# Mutating a nanobody against an Smr/MutS family protein

The surface this nanobody covers, on an Smr/MutS family protein from Beijerinckiaceae, is formed mainly by the target's N-terminal stretch and the helix that follows it. Both mix nonpolar side chains with charged and polar ones. All structures and binding outcomes here are model predictions, and experiments might show something different.

Target sequence, possibly one domain of the protein: MIDLHGLRRQEAFIALRHFLSRAQRDGARLVLVVTGKGERGGAEDAESGVLRRNVPHWLRAAEYNAIVVGFEEATRSHGGAGALYVRLRRRDRAPRGMQSP

Starting nanobody: QVQLVESGGGLVQAGGTLKLSCAASGSISGILRTAWYRQAPGKQRELVASIFDFGFAIYADSVKGRFTISKDNAENTLYLRMNSLKPEDTAVYYCKASVRRGPGADEYWGQGTQVTVSS

Here is the predicted structure of the unmutated complex.
Amino acid sequence: MIDLHGLRRQEAFIALRHFLSRAQRDGARLVLVVTGKGERGGAEDAESGVLRRNVPHWLRAAEYNAIVVGFEEATRSHGGAGALYVRLRRRDRAPRGMQSP
Amino acid sequence: QVQLVESGGGLVQAGGTLKLSCAASGSISGILRTAWYRQAPGKQRELVASIFDFGFAIYADSVKGRFTISKDNAENTLYLRMNSLKPEDTAVYYCKASVRRGPGADEYWGQGTQVTVSS
Repeated sequence: MIDLHGLRRQEAFIALRHFLSRAQRDGARLVLVVTGKGERGGAEDAESGVLRRNVPHWLRAAEYNAIVVGFEEATRSHGGAGALYVRLRRRDRAPRGMQSP
Repeated sequence: QVQLVESGGGLVQAGGTLKLSCAASGSISGILRTAWYRQAPGKQRELVASIFDFGFAIYADSVKGRFTISKDNAENTLYLRMNSLKPEDTAVYYCKASVRRGPGADEYWGQGTQVTVSS
């Protein structure tokens, strides 16, 4: 599980990438990512709203194709889920030759 | 339900070193992330450093290379080693913990410890 709540966008992006890569390497298949719901007023709500909107977008990016199988909301609260279940691709001992970064 | 108590602050000359401690007690299972924040007079509270339960650390640009966050899980204590201190590091330093509550997290804050760096 990782808690991104209250982190700025760039910090959360870097931390999430590190967390998912490490979790996959360690054999995890399902992880929980907390983004926060953004239900309070003020800067914390604005940042949680940014993460809630951006994390799904990040998880669909090409850099996650080898790591993320899919994801779904962990709760049904609307105005945005505060967390995502993220399914991870198994990391087998695949050859490392011809793949680009 | 988590109590955080900071210590180790004080007065130090520029270029000096301090080590801050944050002792955690109470219902401390489920801590996901711990952090140091600081607040200088007339400024907003800002993140200094954060460390996740899996060991990944984040630093503010202004302290990167000078400050080190670490934790001792056996003692439930968070540390901030501050090297090459500058007058602009003068602030009240706060400890924060993020603790899992279902699909979310609760925040807990310490009372703060004063750090004053003289030129």

Residues are numbered sequentially along each chain, without an antibody numbering scheme. At the start, the binder's Phe52, Phe54, Phe56 and Ile58 in CDR2 lie along the target helix. Its Leu32 and Arg33 in CDR1, with Ser98 and Arg100 in CDR3, meet the N-terminal stretch. Each trial mutates the best design so far, called the reference, and is compared with it.

## Trial 1: S98H/R100V

The first mutations are S98H/R100V, and predicted binding worsens. In the reference, binder Ser98 hydrogen-bonds to target Asp3, and binder Arg100 rests against target Met1. The variant cannot be placed reliably, so disruption of these contacts is only a plausible cause. The starting design remains the reference.

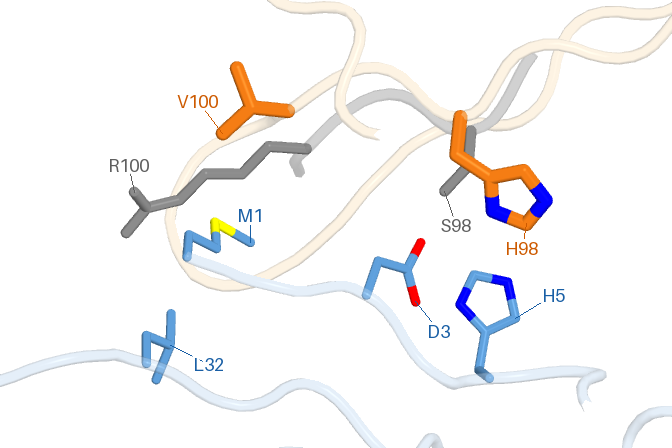
S98H/R100V near target Met1, Asp3 and His5, with old side chains in gray, new ones in orange and target residues in blue. The close-ups each come from a single predicted structure, whose polar contacts are dashed; only those that persist from model to model count as bonds in the text.

## Trial 2: P103T

In a word, the prediction for P103T is better. Pro103 in CDR3 only grazes target Val34 and Ala83, whereas threonine settles against target Ala74 and Tyr85. Binder Tyr37 also gains contact with target Glu44, and binder Glu107 with target His5. Removing the proline ring may free the loop to fit more closely. P103T is carried forward.

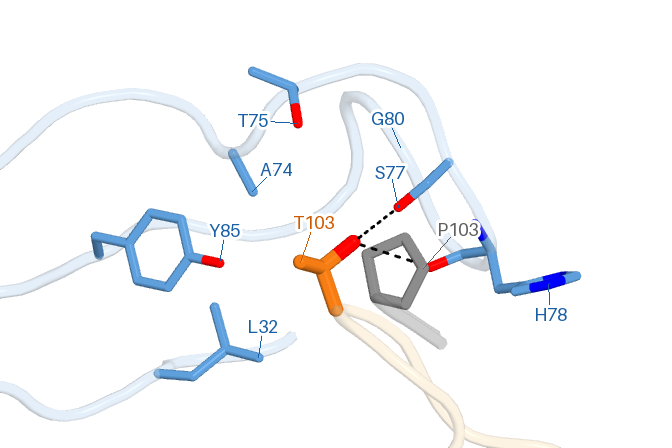
P103T among target residues including Leu32, Ala74, His78 and Tyr85.

## Trial 3: F54M/S98Y

F54M/S98Y leaves the nanobody a far weaker predicted binder, with no dependable bound structure. In the reference, binder Phe54 nestles among target Ile2, His18, Phe19 and Arg22. Methionine lacks its flat ring, and tyrosine may be too large to replace the serine beside target Asp3. Either could be responsible, and both are dropped.

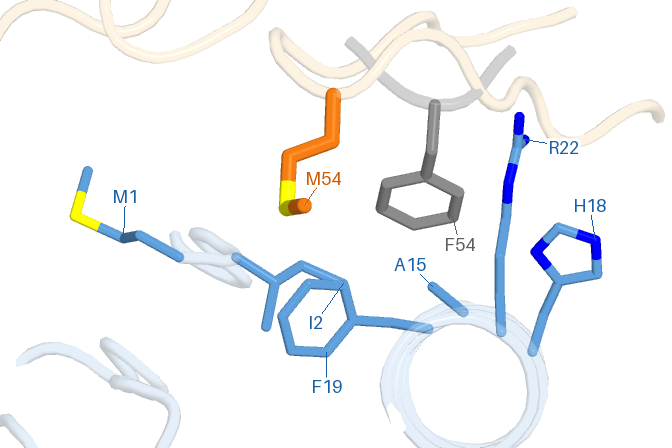
F54M beside target Ile2, His18, Phe19 and Arg22.

## Trial 4: E107D

Versus the reference, E107D is predicted to bind better. Both side chains at this CDR3 position touch and hydrogen-bond to target His5, and both lie near the like charge of target Glu44. Binder Tyr37 loses its contact with that glutamate. The shorter aspartate might ease repulsion, but the contacts do not clearly explain the gain. E107D is kept.

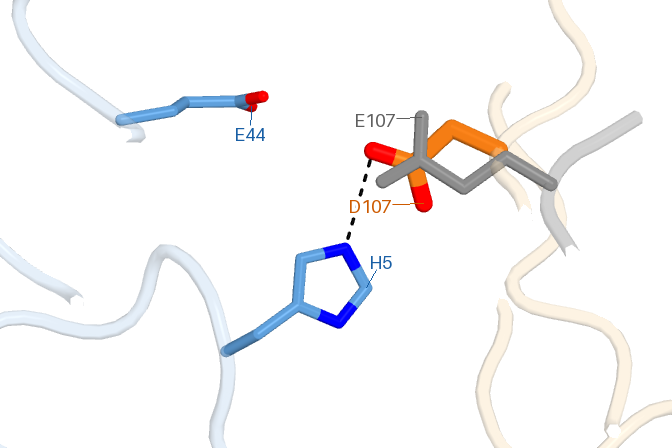
E107D with target His5 and Glu44.

## Trial 5: F54L/A105Q

Should F54L/A105Q be adopted, the target is expected to be held far more weakly. No reliable complex emerges. Leucine is hydrophobic but may not fill the space of binder Phe54 between target Ile2 and the helix. Glutamine adds bulk where binder Ala105 only skims target Asp3, His5 and Val34. The two effects cannot be separated, and the reference stands.

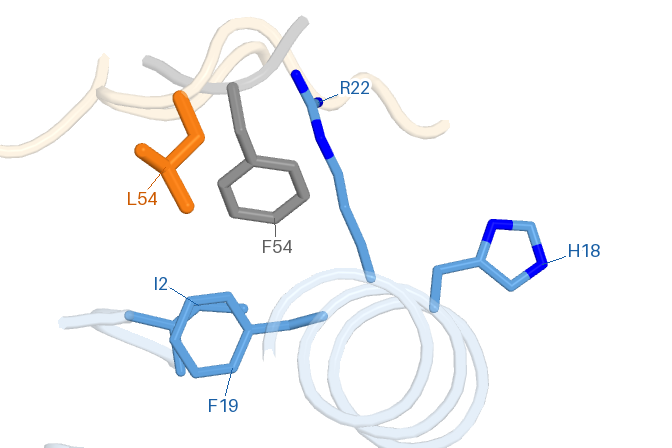
F54L amid target Ile2, His18, Phe19 and Arg22.

## Trial 6: T34M/I58Y

T34M/I58Y brings a gain in predicted complex formation. Position 34 in CDR1 makes no lasting target contact before or after. In CDR2, Ile58 touches target Leu7 and Glu11; tyrosine keeps the latter contact, and binder Ser50 gains a hydrogen bond to the same glutamate. That bond may help, though neither mutation is tested alone. Both enter the reference.

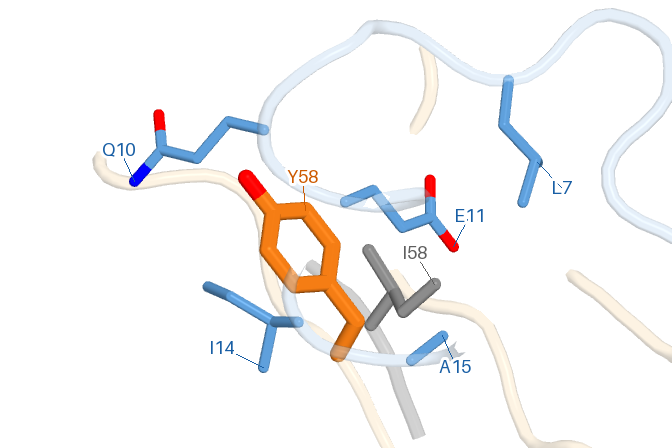
I58Y near target Leu7, Gln10, Glu11 and Ile14.

## Trial 7: R33N/T103V

Next comes R33N/T103V, and predicted binding worsens sharply, leaving the placement uncertain. In the reference, binder Arg33 forms a salt bridge with target Asp3, hydrogen-bonds to the backbone of target Asp3 and His5, and leans on target Leu7. Short, neutral asparagine probably cannot do all this. Valine also removes the hydroxyl of binder Thr103, which lies against target Leu32 and Ala74. Neither is kept.

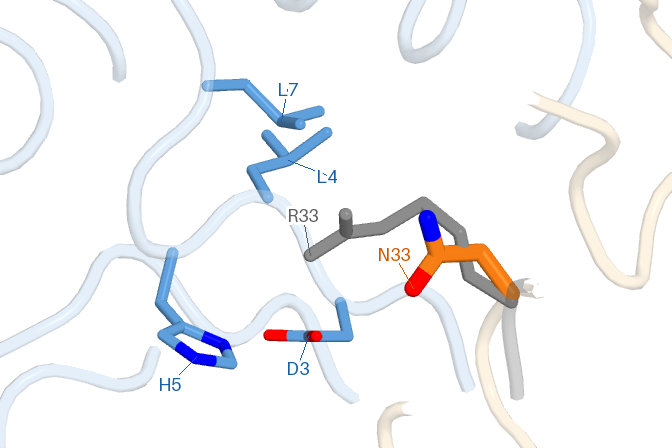
R33N, with the variant laid onto the reference pose, beside target Asp3, Leu4, His5 and Leu7.

## Trial 8: A105P

The computed verdict on A105P is much worse. Binder Ala105 sits against target Asp3, but proline finds no steady contact. The nanobody shifts, its Ser98 losing the hydrogen bond to target Asp3 and its Thr103 leaving target Leu32. Proline restricts the backbone and probably reshapes this version of CDR3 unfavorably. The reference is unchanged.

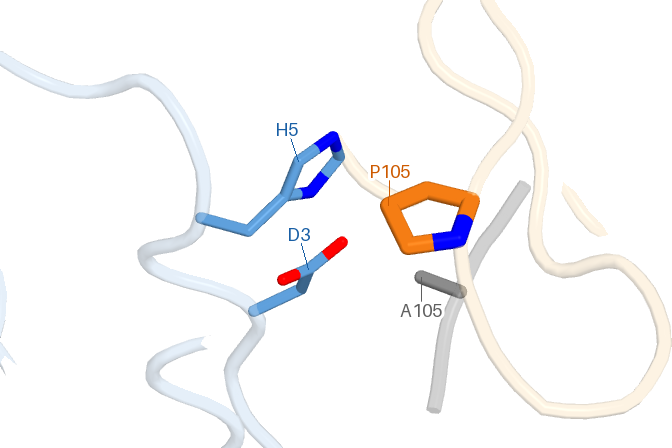
A105P with target Asp3 and His5.

## Trial 9: F56M/G104M

F56M/G104M makes a far weaker binder in the model and is discarded. Binder Met56 touches target Ile14, Ala15 and His18 just as phenylalanine does, while binder Met104 merely brushes target Met1. Target Glu44 gains a salt bridge with binder Lys96 but also a like-charged neighbor in binder Asp107. These contacts leave the large loss unexplained, though a flexible chain may pack less well than a ring.

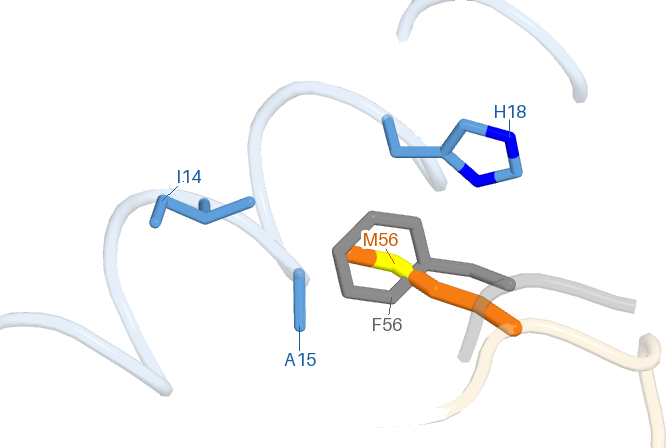
F56M against target Ile14, Ala15 and His18.

## Trial 10: S98R/A105S

Compared with the reference, S98R/A105S has far worse predicted binding. Both new side chains engage target Asp3, arginine by a salt bridge and serine by a hydrogen bond. However, binder Arg33 loses its salt bridge and backbone hydrogen bond to that aspartate, and binder Ser50 loses its bond to target Glu11. The new contacts seem to displace existing ones, and the pair is dropped.

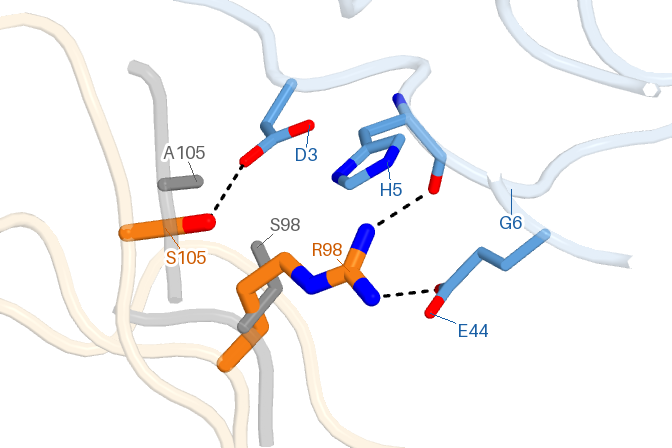
S98R/A105S near target Asp3, His5, Gly6 and Glu44.

## Trial 11: G102Y/G104F

With G102Y/G104F, the target is expected to be held more weakly. These CDR3 glycines make only glancing contact with target Met1, Leu32 and Val34, and the aromatic rings add nothing firmer. The loop may be giving up glycine's backbone freedom for no return. Both glycines stay.

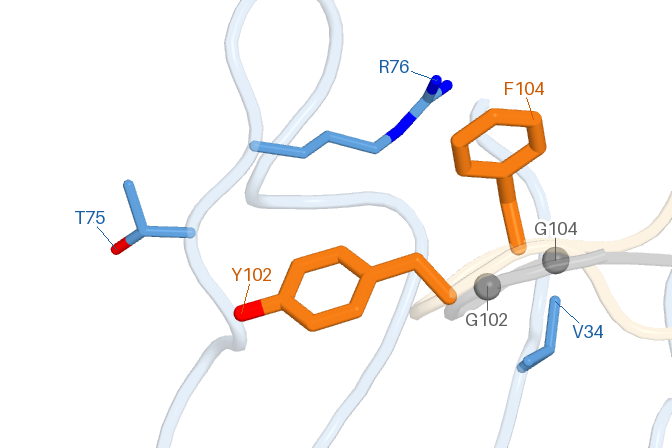
G102Y/G104F with target Val34, Thr75 and Arg76.

## Trial 12: F56I

F56I causes a large loss in predicted complex formation, and the variant has no trustworthy placement. This single mutation isolates binder Phe56, whose ring covers target Ile14, Ala15 and His18. Isoleucine is also hydrophobic, but it is shorter and branches near the backbone, suggesting that shape matters here. Phenylalanine is retained.

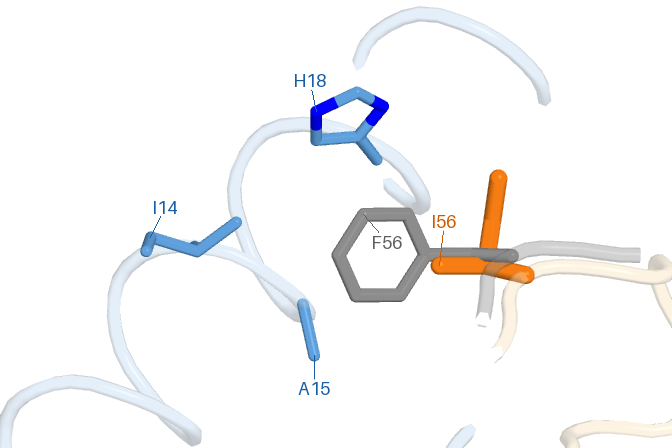
F56I beside target Ile14, Ala15 and His18.

## Trial 13: V99A/A105P

For V99A/A105P, predicted binding improves. The nanobody shifts, and its residue 105 trades target Asp3 for target His5. Binder Leu32 and Arg33 both leave target Asp3, the arginine now pairing with target Glu11, while binder Tyr58 gains target Gln10 and Ile14.

A105P alone fares far worse on this same reference, so V99A makes the difference, although position 99 has no steady target contact. Perhaps the smaller alanine lets CDR3 accommodate the proline. V99A is not tested alone, and both are carried forward.

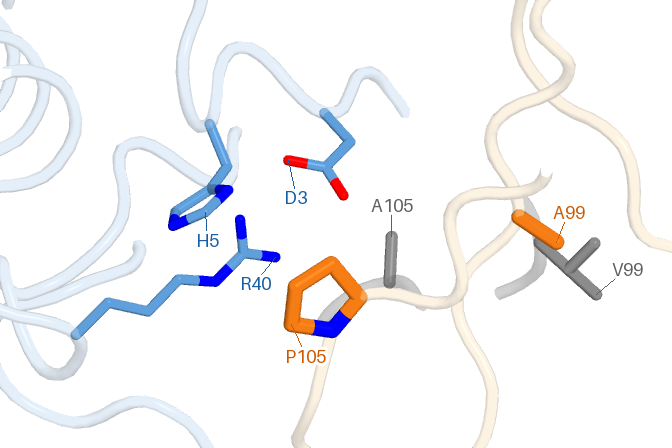
V99A/A105P near target Asp3, His5 and Arg40.

## Trial 14: L32I/Y58A

In short, L32I/Y58A is predicted to be much worse. Binder residue 32 still touches target Met1, but alanine at 58 keeps only target Glu11, giving up Gln10 and Ile14. The nanobody moves, breaking the links of its Arg33 and Ser50 to target Glu11 and of its Arg100 to target Asp3. The missing ring is a plausible cause, though not isolated here. Neither mutation is kept.

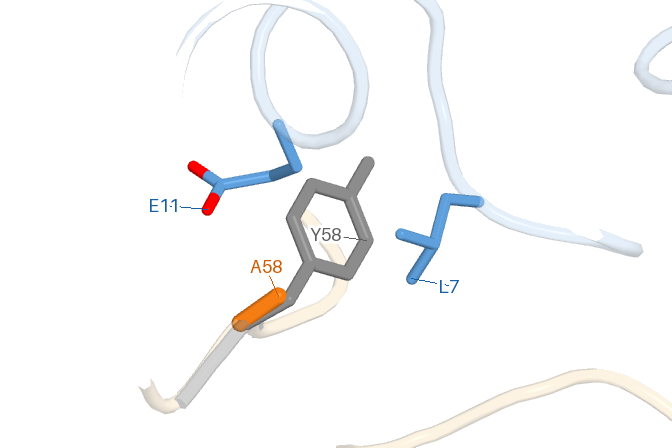
Y58A, with the old binder laid onto the new pose, beside target Leu7 and Glu11.

## Trial 15: F56Y/P105T

F56Y/P105T leaves a much weaker predicted binder. Binder Tyr56 keeps the phenylalanine's helix contacts, while binder residue 105 moves from target His5 to target Asp3 and Val34. As the nanobody shifts, its Arg33 returns from target Glu11 to Asp3, and its Ser50 and Phe54 lose their hydrogen bonds to the target. Either the added ring hydroxyl or the proline's replacement could drive this. The reference stands.

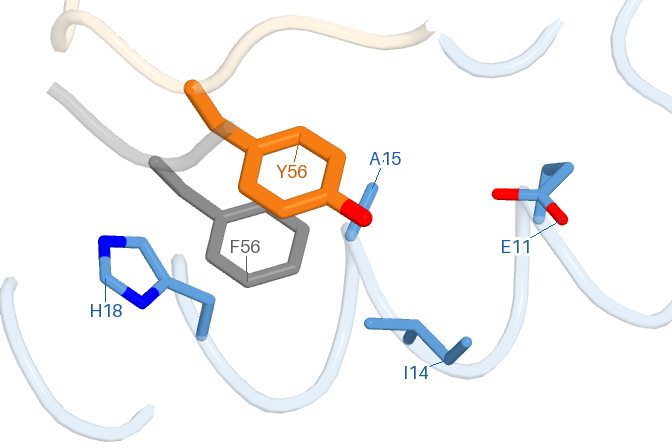
F56Y with target Glu11, Ile14, Ala15 and His18.

## Trial 16: Y58L

Against the reference, Y58L is computed to bind far worse. Leucine touches target Glu11 but misses target Gln10 and Ile14. Binder Arg33 and Ser50 lose their polar links to that glutamate, and binder Phe52 leaves target Leu7. The tyrosine, which is retained, appears both to cover the helix and to support its neighbors' contacts.

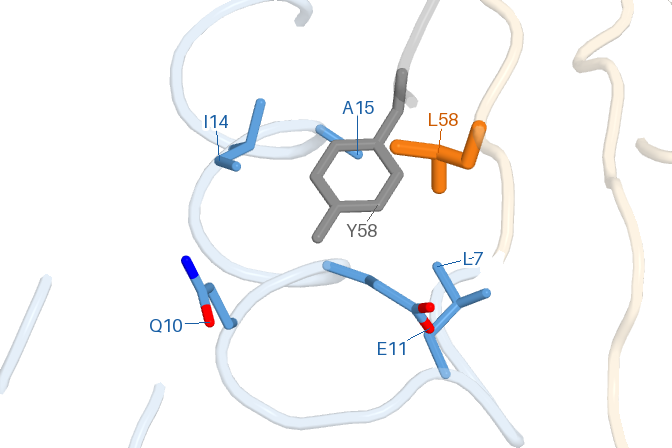
Y58L near target Leu7, Gln10, Glu11 and Ile14.

## Trial 17: F56G

If F56G is adopted, the modelled hold on the target becomes far weaker. Glycine scarcely reaches target Ile14. The nanobody slides, and its Phe54 abandons target Ile2 and Phe19 for target Ile14 and Ala15. One ring apparently cannot cover both patches, so binder Phe56 stays.

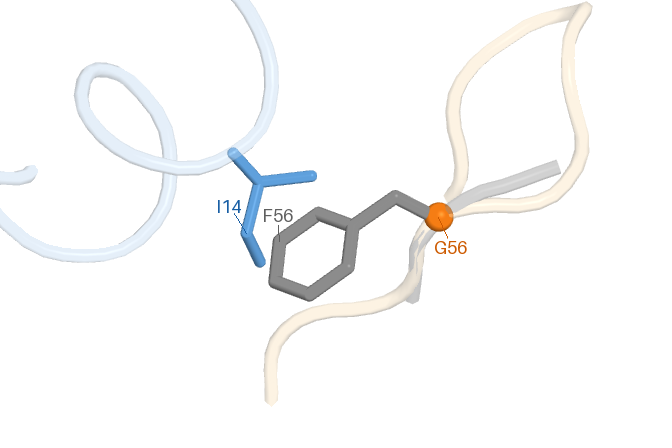
F56G, with the old binder laid onto the new pose, beside target Ile14.

## Trial 18: F52H/Y58F

The predicted consequence of F52H/Y58F is a large loss in binding. Binder Phe52 lies against target Leu7, Glu11 and Ala15, whereas histidine offers only a hydrogen bond to the glutamate. Binder Phe58 keeps the tyrosine's contacts, but binder Leu32 loses target Met1, and binder Arg100 loses target Asp3 and Val34. Reduced nonpolar packing may be responsible, though the missing hydroxyl could also matter. Both are dropped.

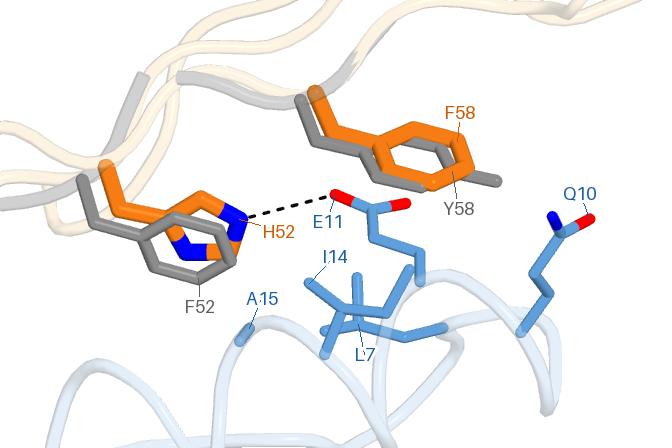
F52H/Y58F with target Leu7, Gln10, Glu11, Ile14 and Ala15.

## The resulting design: T34M/I58Y/V99A/P103T/A105P/E107D

The best design is the one from trial 13. It is predicted to bind far better than the start, and its interface is modelled with confidence.

Final nanobody: QVQLVESGGGLVQAGGTLKLSCAASGSISGILRMAWYRQAPGKQRELVASIFDFGFAYYADSVKGRFTISKDNAENTLYLRMNSLKPEDTAVYYCKASARRGTGPDDYWGQGTQVTVSS

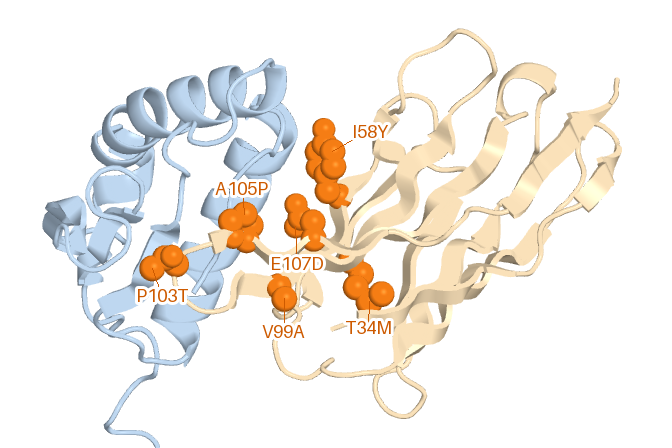
The whole final complex, with the target in pale blue, the binder in pale orange and side chains that differ from the start as orange spheres.

## What this target wants from a binder

The predictions favor aromatic CDR2 side chains along the target helix. Binder Phe52 covers target Leu7, Glu11 and Ala15; binder Phe54 covers target Ile2, His18 and Phe19; binder Phe56 covers target Ile14, Ala15 and His18; and binder Tyr58 covers target Gln10, Glu11 and Ile14. Single mutations support the rings at 56 and 58, while the evidence at 52 and 54 comes only from pairs.

The favored design also gives two target acids their own partners: binder Arg33 and Ser50 for target Glu11, and binder Arg100 for target Asp3. Binder Leu32 adds nonpolar contact with target Met1. In CDR3, the predictions prefer threonine at 103, aspartate at 107, and proline at 105 when accompanied by alanine at 99.

They argue against replacing the CDR2 rings with smaller or aliphatic side chains. Less directly, through paired mutations, they disfavor removing either interface arginine, enlarging binder Ser98, or putting bulk at binder Gly102 and Gly104. A new polar contact deserves caution whenever it competes for a target residue that already has a partner.